# Changing a nanobody against a Marinoscillum SiaC family protein

The starting design is a nanobody that sits against a largely helical face of its target, a SiaC family regulatory phosphoprotein domain-containing protein from Marinoscillum.

Target sequence: MNLITNPKHEKDEKLFSIKFVEPHNLLIIKGWSITPELNTYYQATREGIIRHLTINKGLTIYFSYELLHSVTTRFLYNIVQILNQFHVLGKRVKIYWVIDQYNEQLIELGTELKALSHFSFDLSLPSTTLSSLLD

Starting design: QVQLQESGGGLVQAGGSLRLSCKASGITLSDVLLTWYRQAPGKERELVALIFGGGGGLTVDSVKGRFTISRDNVQNTVYLEMNNLKPEDTAVYYCNANDYREDVNYWGQGTQVTVSS

Here is the predicted structure of the unmutated complex.
């Protein structure tokens, strides 16, 4: 389910992208947004994550944010708590927190989220290999 | 005003059964992520079971096959059916309703379950 309209084979740096690839147990969230609808998109994404994990064995999530918004930070703390619950229930959860360019705020948040996570959380620093994987 | 009320706890012999209820007012339980937790004296609160939407419930491995979570939408109530109870199941049992749309959690006051050997 692609909640935000840009199919991400084209790099529109002004658009926020959420791609849910259910057959592959994969969710990709990329970019940044200040749209008034951002919280609504996060509500739908949160429900989708919960529904997916209730039915399926696991979920891998890639987060590749460029900038942080307070709505985004709140969503991330909430999602980590929900994912911890599913981890305790035996679901295979993994987060890749991907930082394409050095950004102290992204590193600090990723480090804090990793510390709160009871599941696999890989904080990836800038590298060419990680960038090619997300493109 | 949202309220959650647990009931159905009590004293039971090992091998017995209890059915806990979490009844809600002010919120529709079929619209939230509902979780049963338990806390034994001197221990951290731990997750036991979870139910969401129209899907079936999930339970942690330590109670799998013994505990079942279910929902009655007409009564706005979620149940935890506990069979083959063991002394290690002794705890205060709490229900938690996570209204993920508002990012708000509601807690009941808990119900005591005591399993005697």
């Amino acid at each position: 389910m692609n909640l935000i309209t840009n199919p991400k084979h084209e790099k529109d740096e002004k658009l926020f992208s959420i791609k849910f690839v259910e057959p592959h147990n994969l969710l990709i969230i990329k970019g940044w947004s200040i749209t008034p609808e951002l919280n609504t998109y996060y509500q739908a994404t949160r429900e989708g994550i919960i529904r997916h994990l209730t039915i399926n064995k696991g979920l891998t999530i890639y987060f590749s944010y460029e900038l942080l918004h307070s709505v985004t930070t709140r969503f991330l703390y909430n999602i980590v708590q929900i994912l911890n619950q599913f981890h305790v229930l035996g679901k295979r959860v993994k987060i890749y927190w991907v930082i394409d360019q050095y950004n102290e705020q992204l590193i600090e948040l990723g480090t804090e989220l990793k510390a709160l996570s009871h599941f696999s959380f890989d904080l990836s620093l800038p590298s060419t290999t990680l960038s090619s994987l997300l493109d | 005003q949202v309220q959650l009320q647990e009931s159905g706890g009590g004293l039971v012999q090992a091998g017995g059964s209890l059915r806990l209820s979490c009844k809600a007012s002010g919120i529709t339980l079929s619209d939230v992520l509902l979780t049963w937790y338990r806390q034994a004296p001197g221990k951290e609160r731990e997750l036991v079971a979870l139910i969401f939407g129209g899907g079936g419930g999930l339970t942690v491995d330590s109670v799998k096959g013994r505990f079942t979570i279910s929902r009655d939408n007409v009564q706005n109530t979620v149940y935890l059916e506990m069979n083959n109870l063991k002394p290690e199941d002794t705890a205060v049992y709490y229900c938690n309703a996570n209204d993920y749309r508002e990012d708000v959690n509601y807690w009941g006051q808990g119900t005591q379950v005591t399993v005697s050997s």

Residues are numbered sequentially along each chain, not by an antibody scheme. Every structure here is computed, and every gain or loss in binding is likewise an estimate, not a measurement.

The nanobody's Leu47, Leu50 and Leu58 gather around target Leu89, while its Tyr37 hydrogen bonds to target Gln85. On another stretch of helix, target Ile50 meets the nanobody's Leu33, Phe52 and Tyr100. The CDR3 loop adds hydrogen bonds to target Gln43, Arg46, Glu47 and Asn78. Each change is made to the current lead, meaning the best design so far, beginning with this one.

## R101F

What happens when Arg101 in CDR3 becomes phenylalanine?

Prediction: The change is predicted to weaken binding. Arg101 hydrogen bonds to target Gln43 through its backbone, which phenylalanine could in principle also do, yet this design cannot be placed reliably on the target. A flexible, charged side chain may suit these polar surroundings better than a hydrophobic ring.

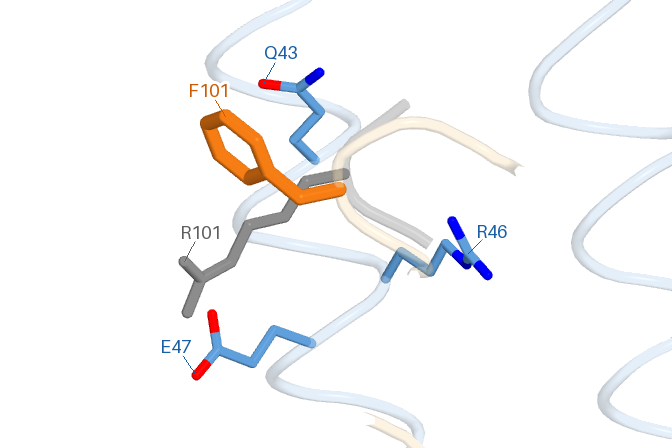
R101F is shown near target Gln43, Arg46 and Glu47, with the old side chain in gray, the new one in orange and target residues in blue. Throughout, dashed lines are the polar contacts of just the one model drawn; the text goes by what most predictions agree on, which may be fewer bonds.

## Y100N

How does asparagine fare in place of CDR3's Tyr100?

Prediction: Binding is predicted to weaken sharply. Tyr100 lies against target Arg46, Glu47 and Ile50, hydrogen bonding to Glu47 and, through its backbone, to Arg46. No dependable binding arrangement emerges with asparagine, which is probably too small to cover that surface.

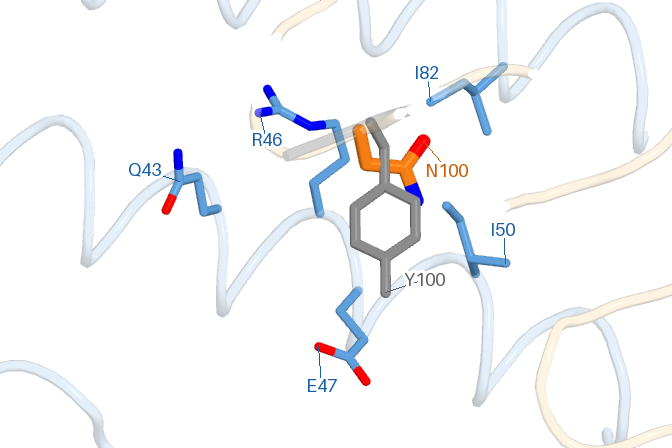
Y100N is laid onto the earlier design's pose, beside target Gln43, Arg46, Glu47, Ile50 and Ile82.

## Y100H

What if the same tyrosine becomes histidine?

Prediction: This is expected to weaken binding greatly, and the nanobody's placement becomes uncertain. Histidine is aromatic and can hydrogen bond, but its smaller ring may be unable to rest on target Ile50 while also reaching Glu47, as tyrosine does.

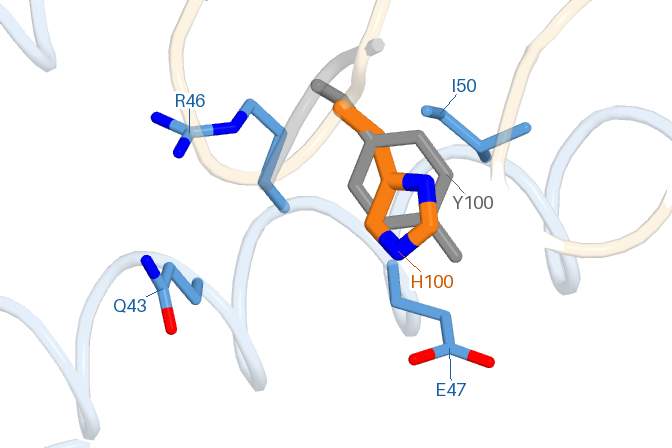
Y100H is overlaid on the earlier pose, with target Gln43, Arg46, Glu47 and Ile50.

## L58F

What follows from replacing Leu58 in CDR2 with phenylalanine?

Prediction: Much weaker binding is predicted. Leu58 nestles against target Phe86, Leu89 and the loop residue Lys91, whereas the new design finds no convincing fit. Both side chains are hydrophobic, so the likely difficulty is the ring's size and shape.

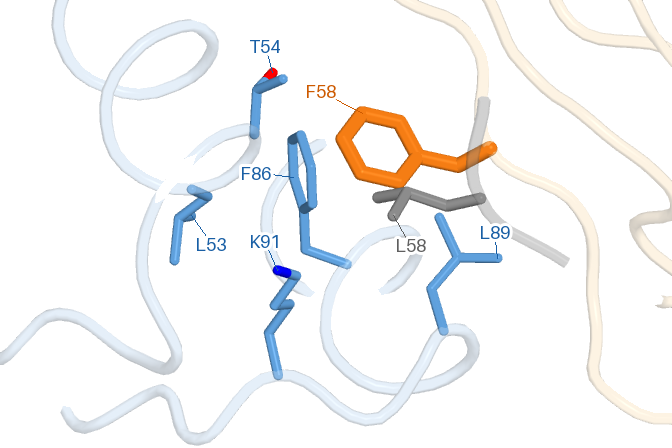
L58F appears among target Leu53, Thr54, Phe86, Leu89 and Lys91.

## L50Y

How does the design respond to tyrosine in place of CDR2's Leu50?

Prediction: The change is predicted to weaken binding substantially. Leu50 makes nonpolar contact with target Phe86 and Leu89. The modelled complex with tyrosine is too uncertain to read, but a bulky ring could crowd this patch or bury its hydroxyl without a partner.

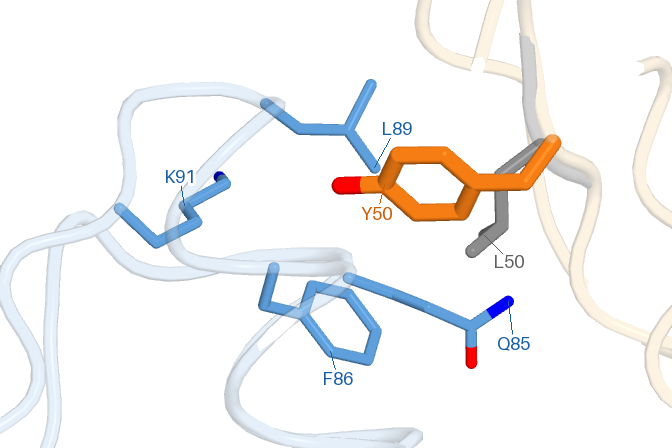
L50Y is superimposed on the earlier pose, near target Gln85, Phe86, Leu89 and Lys91.

## Y100E

What is the effect of turning the nanobody's Tyr100 into glutamate?

Prediction: Predicted binding weakens by a wide margin. A negative charge might seem a match for target Arg46, but the design has no well-defined position on the target. Glutamate gives up the ring that covers target Ile50, and it may also be repelled by target Glu47.

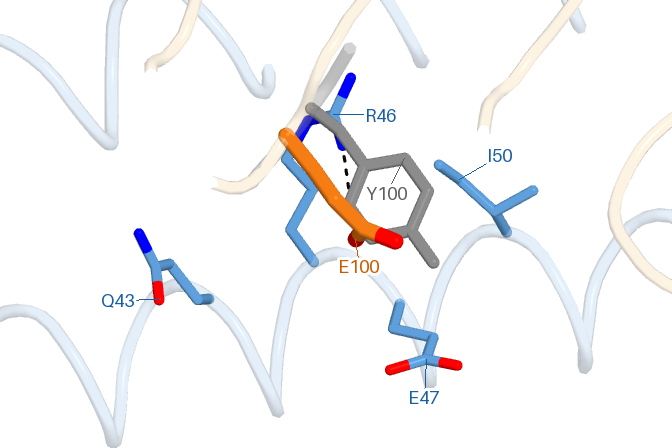
Y100E is shown with target Gln43, Arg46, Glu47 and Ile50.

## F52L

What happens if Phe52 in CDR2 becomes leucine?

Prediction: Leucine is predicted to weaken binding, so the starting design remains the current lead. Phe52 rests on target Glu47, Ile50 and Arg51, while the leucine design cannot be positioned with confidence. Hydrophobicity alone seems insufficient here, perhaps because a flat ring lies better along the helix.

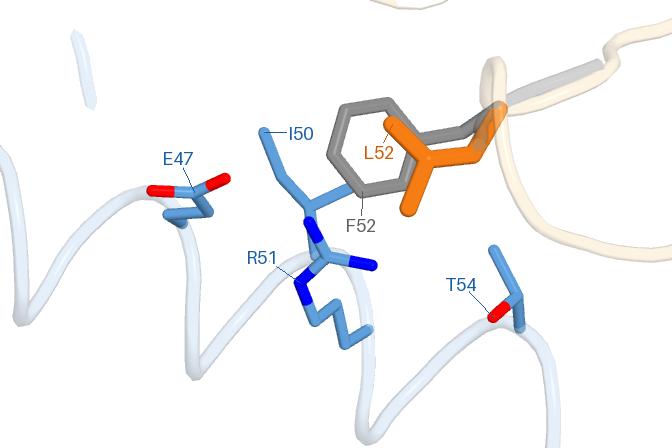
F52L is seen beside target Glu47, Ile50, Arg51 and Thr54.

## G56P

What does proline do in place of Gly56 in CDR2?

Prediction: It is predicted to strengthen binding greatly. Gly56 only grazes target Thr54, whereas the proline ring settles against it. The nanobody's framework Leu47 also gains contact with target Val88. Besides adding surface, proline restricts the backbone where glycine leaves it free, so it may hold the loop in a shape suited to the target. This design becomes the current lead, and G56P is carried forward.

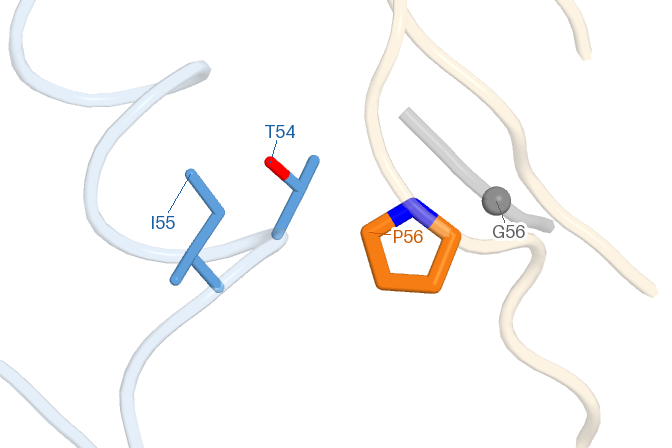
G56P is shown next to target Thr54 and Ile55.

## L50I

With Pro56 in place, what if the nanobody's Leu50 becomes isoleucine?

Prediction: Binding is expected to weaken markedly. Isoleucine still touches target Leu89 but loses Phe86, and the nanobody's Leu47 loses target Val88. Isoleucine is the same size as leucine but branches closer to the backbone. Taken with L50Y, this suggests that the patch selects for leucine's particular shape.

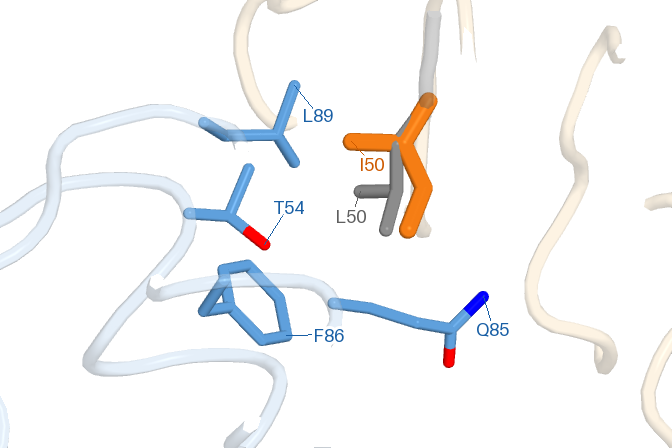
L50I appears with target Thr54, Gln85, Phe86 and Leu89.

## F52N

How does asparagine compare with the nanobody's Phe52?

Prediction: The change is predicted to weaken binding. Asn52 keeps contact with target Ile50 and forms a hydrogen bond to Thr54, but no longer lies against Glu47 or Arg51. Elsewhere, the nanobody's Asp103 gains packing against target Asn78, while its Leu47 parts from target Val88. The new contacts apparently do not repay the lost surface.

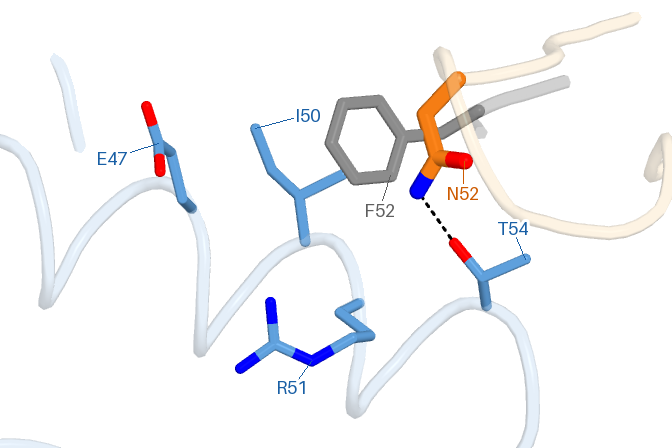
F52N is drawn with target Glu47, Ile50, Arg51 and Thr54.

## D99S

What comes of changing Asp99 in CDR3 to serine?

Prediction: Weaker binding is predicted. Neither residue makes lasting contact with the target, and the nanobody's Asp103 even gains packing against target Asn78, so the contacts do not explain the result. One possibility is that aspartate helps shape the loop that presents the neighbouring Tyr100.

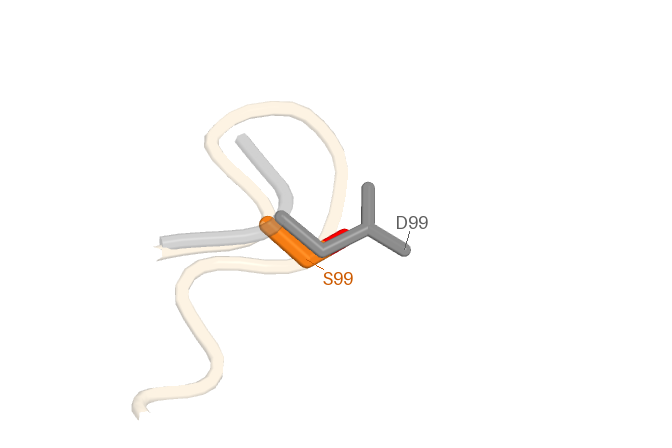
D99S is shown with no target residue near enough to be drawn.

## F52M

What if methionine replaces the nanobody's Phe52?

Prediction: Methionine is predicted to weaken binding severely. It retains contact with target Glu47 and Ile50 but loses Arg51, and the nanobody's Asp103 again settles against target Asn78. These modest shifts do not account for so large a drop. A flexible chain may be a poor substitute for a rigid, flat ring, which leucine and asparagine also lack.

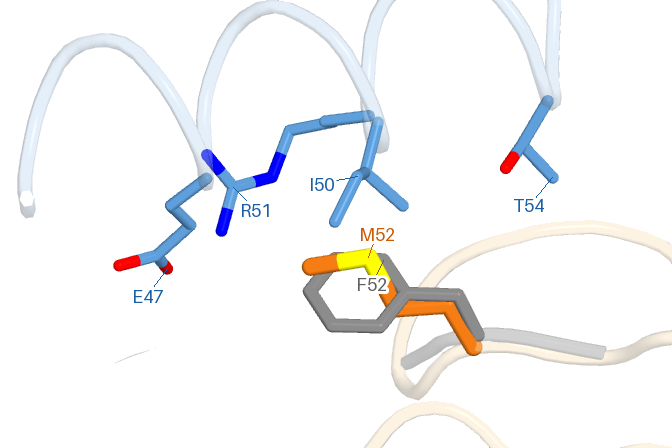
F52M appears alongside target Glu47, Ile50, Arg51 and Thr54.

## L58Y

How does tyrosine fare in place of the nanobody's Leu58?

Prediction: Computed binding is far weaker. Leucine fits against target Phe86, Leu89 and Lys91, but tyrosine yields no trustworthy model of the complex. Phenylalanine behaves similarly, suggesting that this site has little room for an aromatic ring, with or without a hydroxyl.

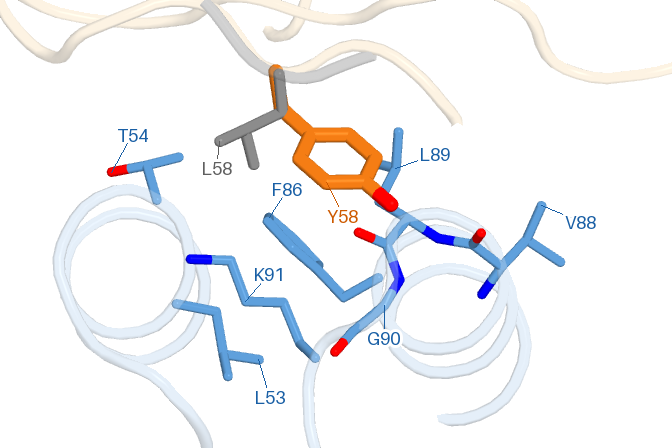
L58Y is laid onto the earlier pose, among target residues including Phe86, Leu89 and Lys91.

## R101H

What happens when the nanobody's Arg101 becomes histidine?

Prediction: This is predicted to weaken binding greatly. The backbone hydrogen bond to target Gln43 survives, so the contacts leave the loss unexplained. Since phenylalanine also does worse than arginine, length, flexibility or positive charge may matter here.

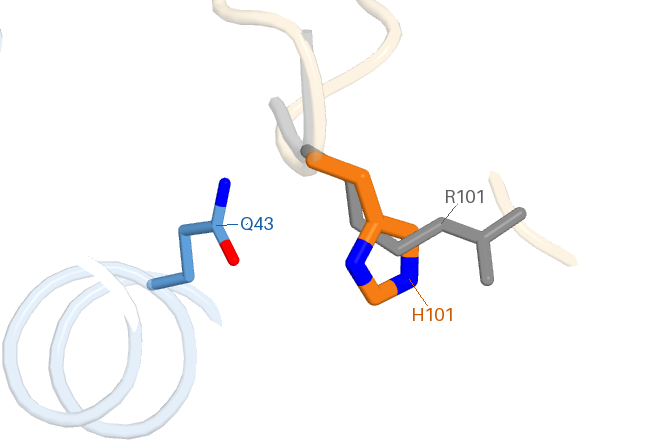
R101H is shown beside target Gln43.

## F52H

What is the effect of histidine in place of the nanobody's Phe52?

Prediction: Histidine is predicted to strengthen binding, and this design becomes the current lead. His52 gives up contact with target Arg51, but stays against Glu47 and Ile50 and adds a hydrogen bond to Glu47. Of the replacements tried here, it alone keeps a flat aromatic ring. That ring probably preserves the fit along the helix while a ring nitrogen gives the target's carboxylate a partner.

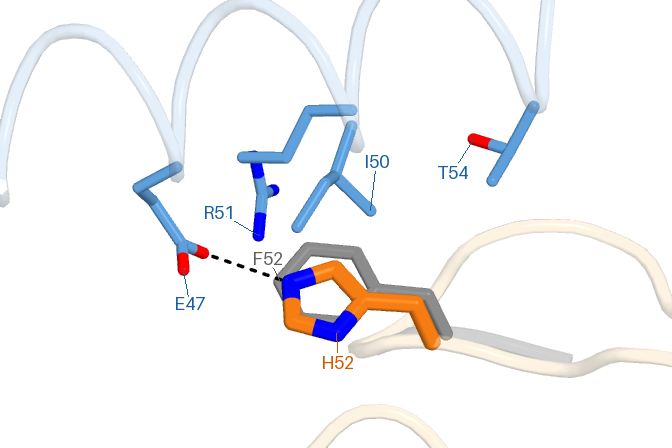
F52H is seen with target Glu47, Ile50, Arg51 and Thr54.

## G56P+F52H

The best design overall carries G56P+F52H. It is predicted to bind far more strongly than the starting design, and its interface is modelled with confidence.

Final design: QVQLQESGGGLVQAGGSLRLSCKASGITLSDVLLTWYRQAPGKERELVALIHGGGPGLTVDSVKGRFTISRDNVQNTVYLEMNNLKPEDTAVYYCNANDYREDVNYWGQGTQVTVSS

In this complex, the nanobody's Leu33 rests on target Ile82 instead of Ile50, and its framework Val60 joins Leu47 against target Val88. Its Arg101 lies against target Gln43 as well as hydrogen bonding to it.

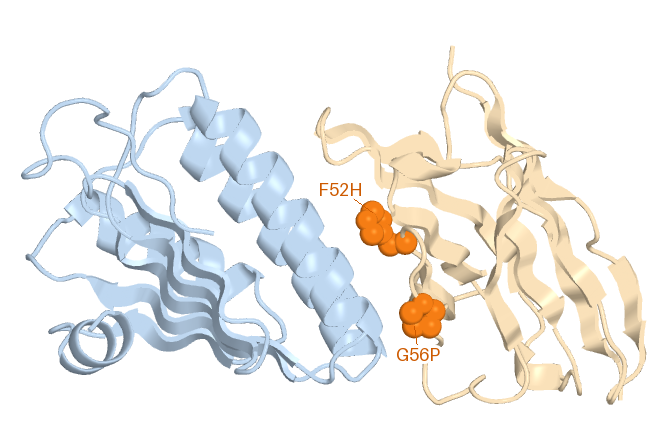
The whole final complex is shown with the target in pale blue, the nanobody in pale orange and the G56P+F52H side chains as orange spheres.

## What this target wants from a binder

Around target Phe86 and Leu89, the predictions favor leucine at nanobody positions 50 and 58. Framework Tyr37, Leu47 and Val60 also touch this region, though no change tests their importance.

Around target Glu47 and Ile50, they favor rings that can both pack and hydrogen bond: histidine at nanobody position 52 and tyrosine at 100. They also favor the nanobody's Pro56 against target Thr54, its Arg101 beside target Gln43, and its Asp99 despite the lack of steady contact.

The predictions argue against larger aromatic side chains at nanobody positions 50 and 58, isoleucine at 50, non-aromatic residues at 52, serine at 99, smaller or acidic residues at 100, and phenylalanine or histidine at 101.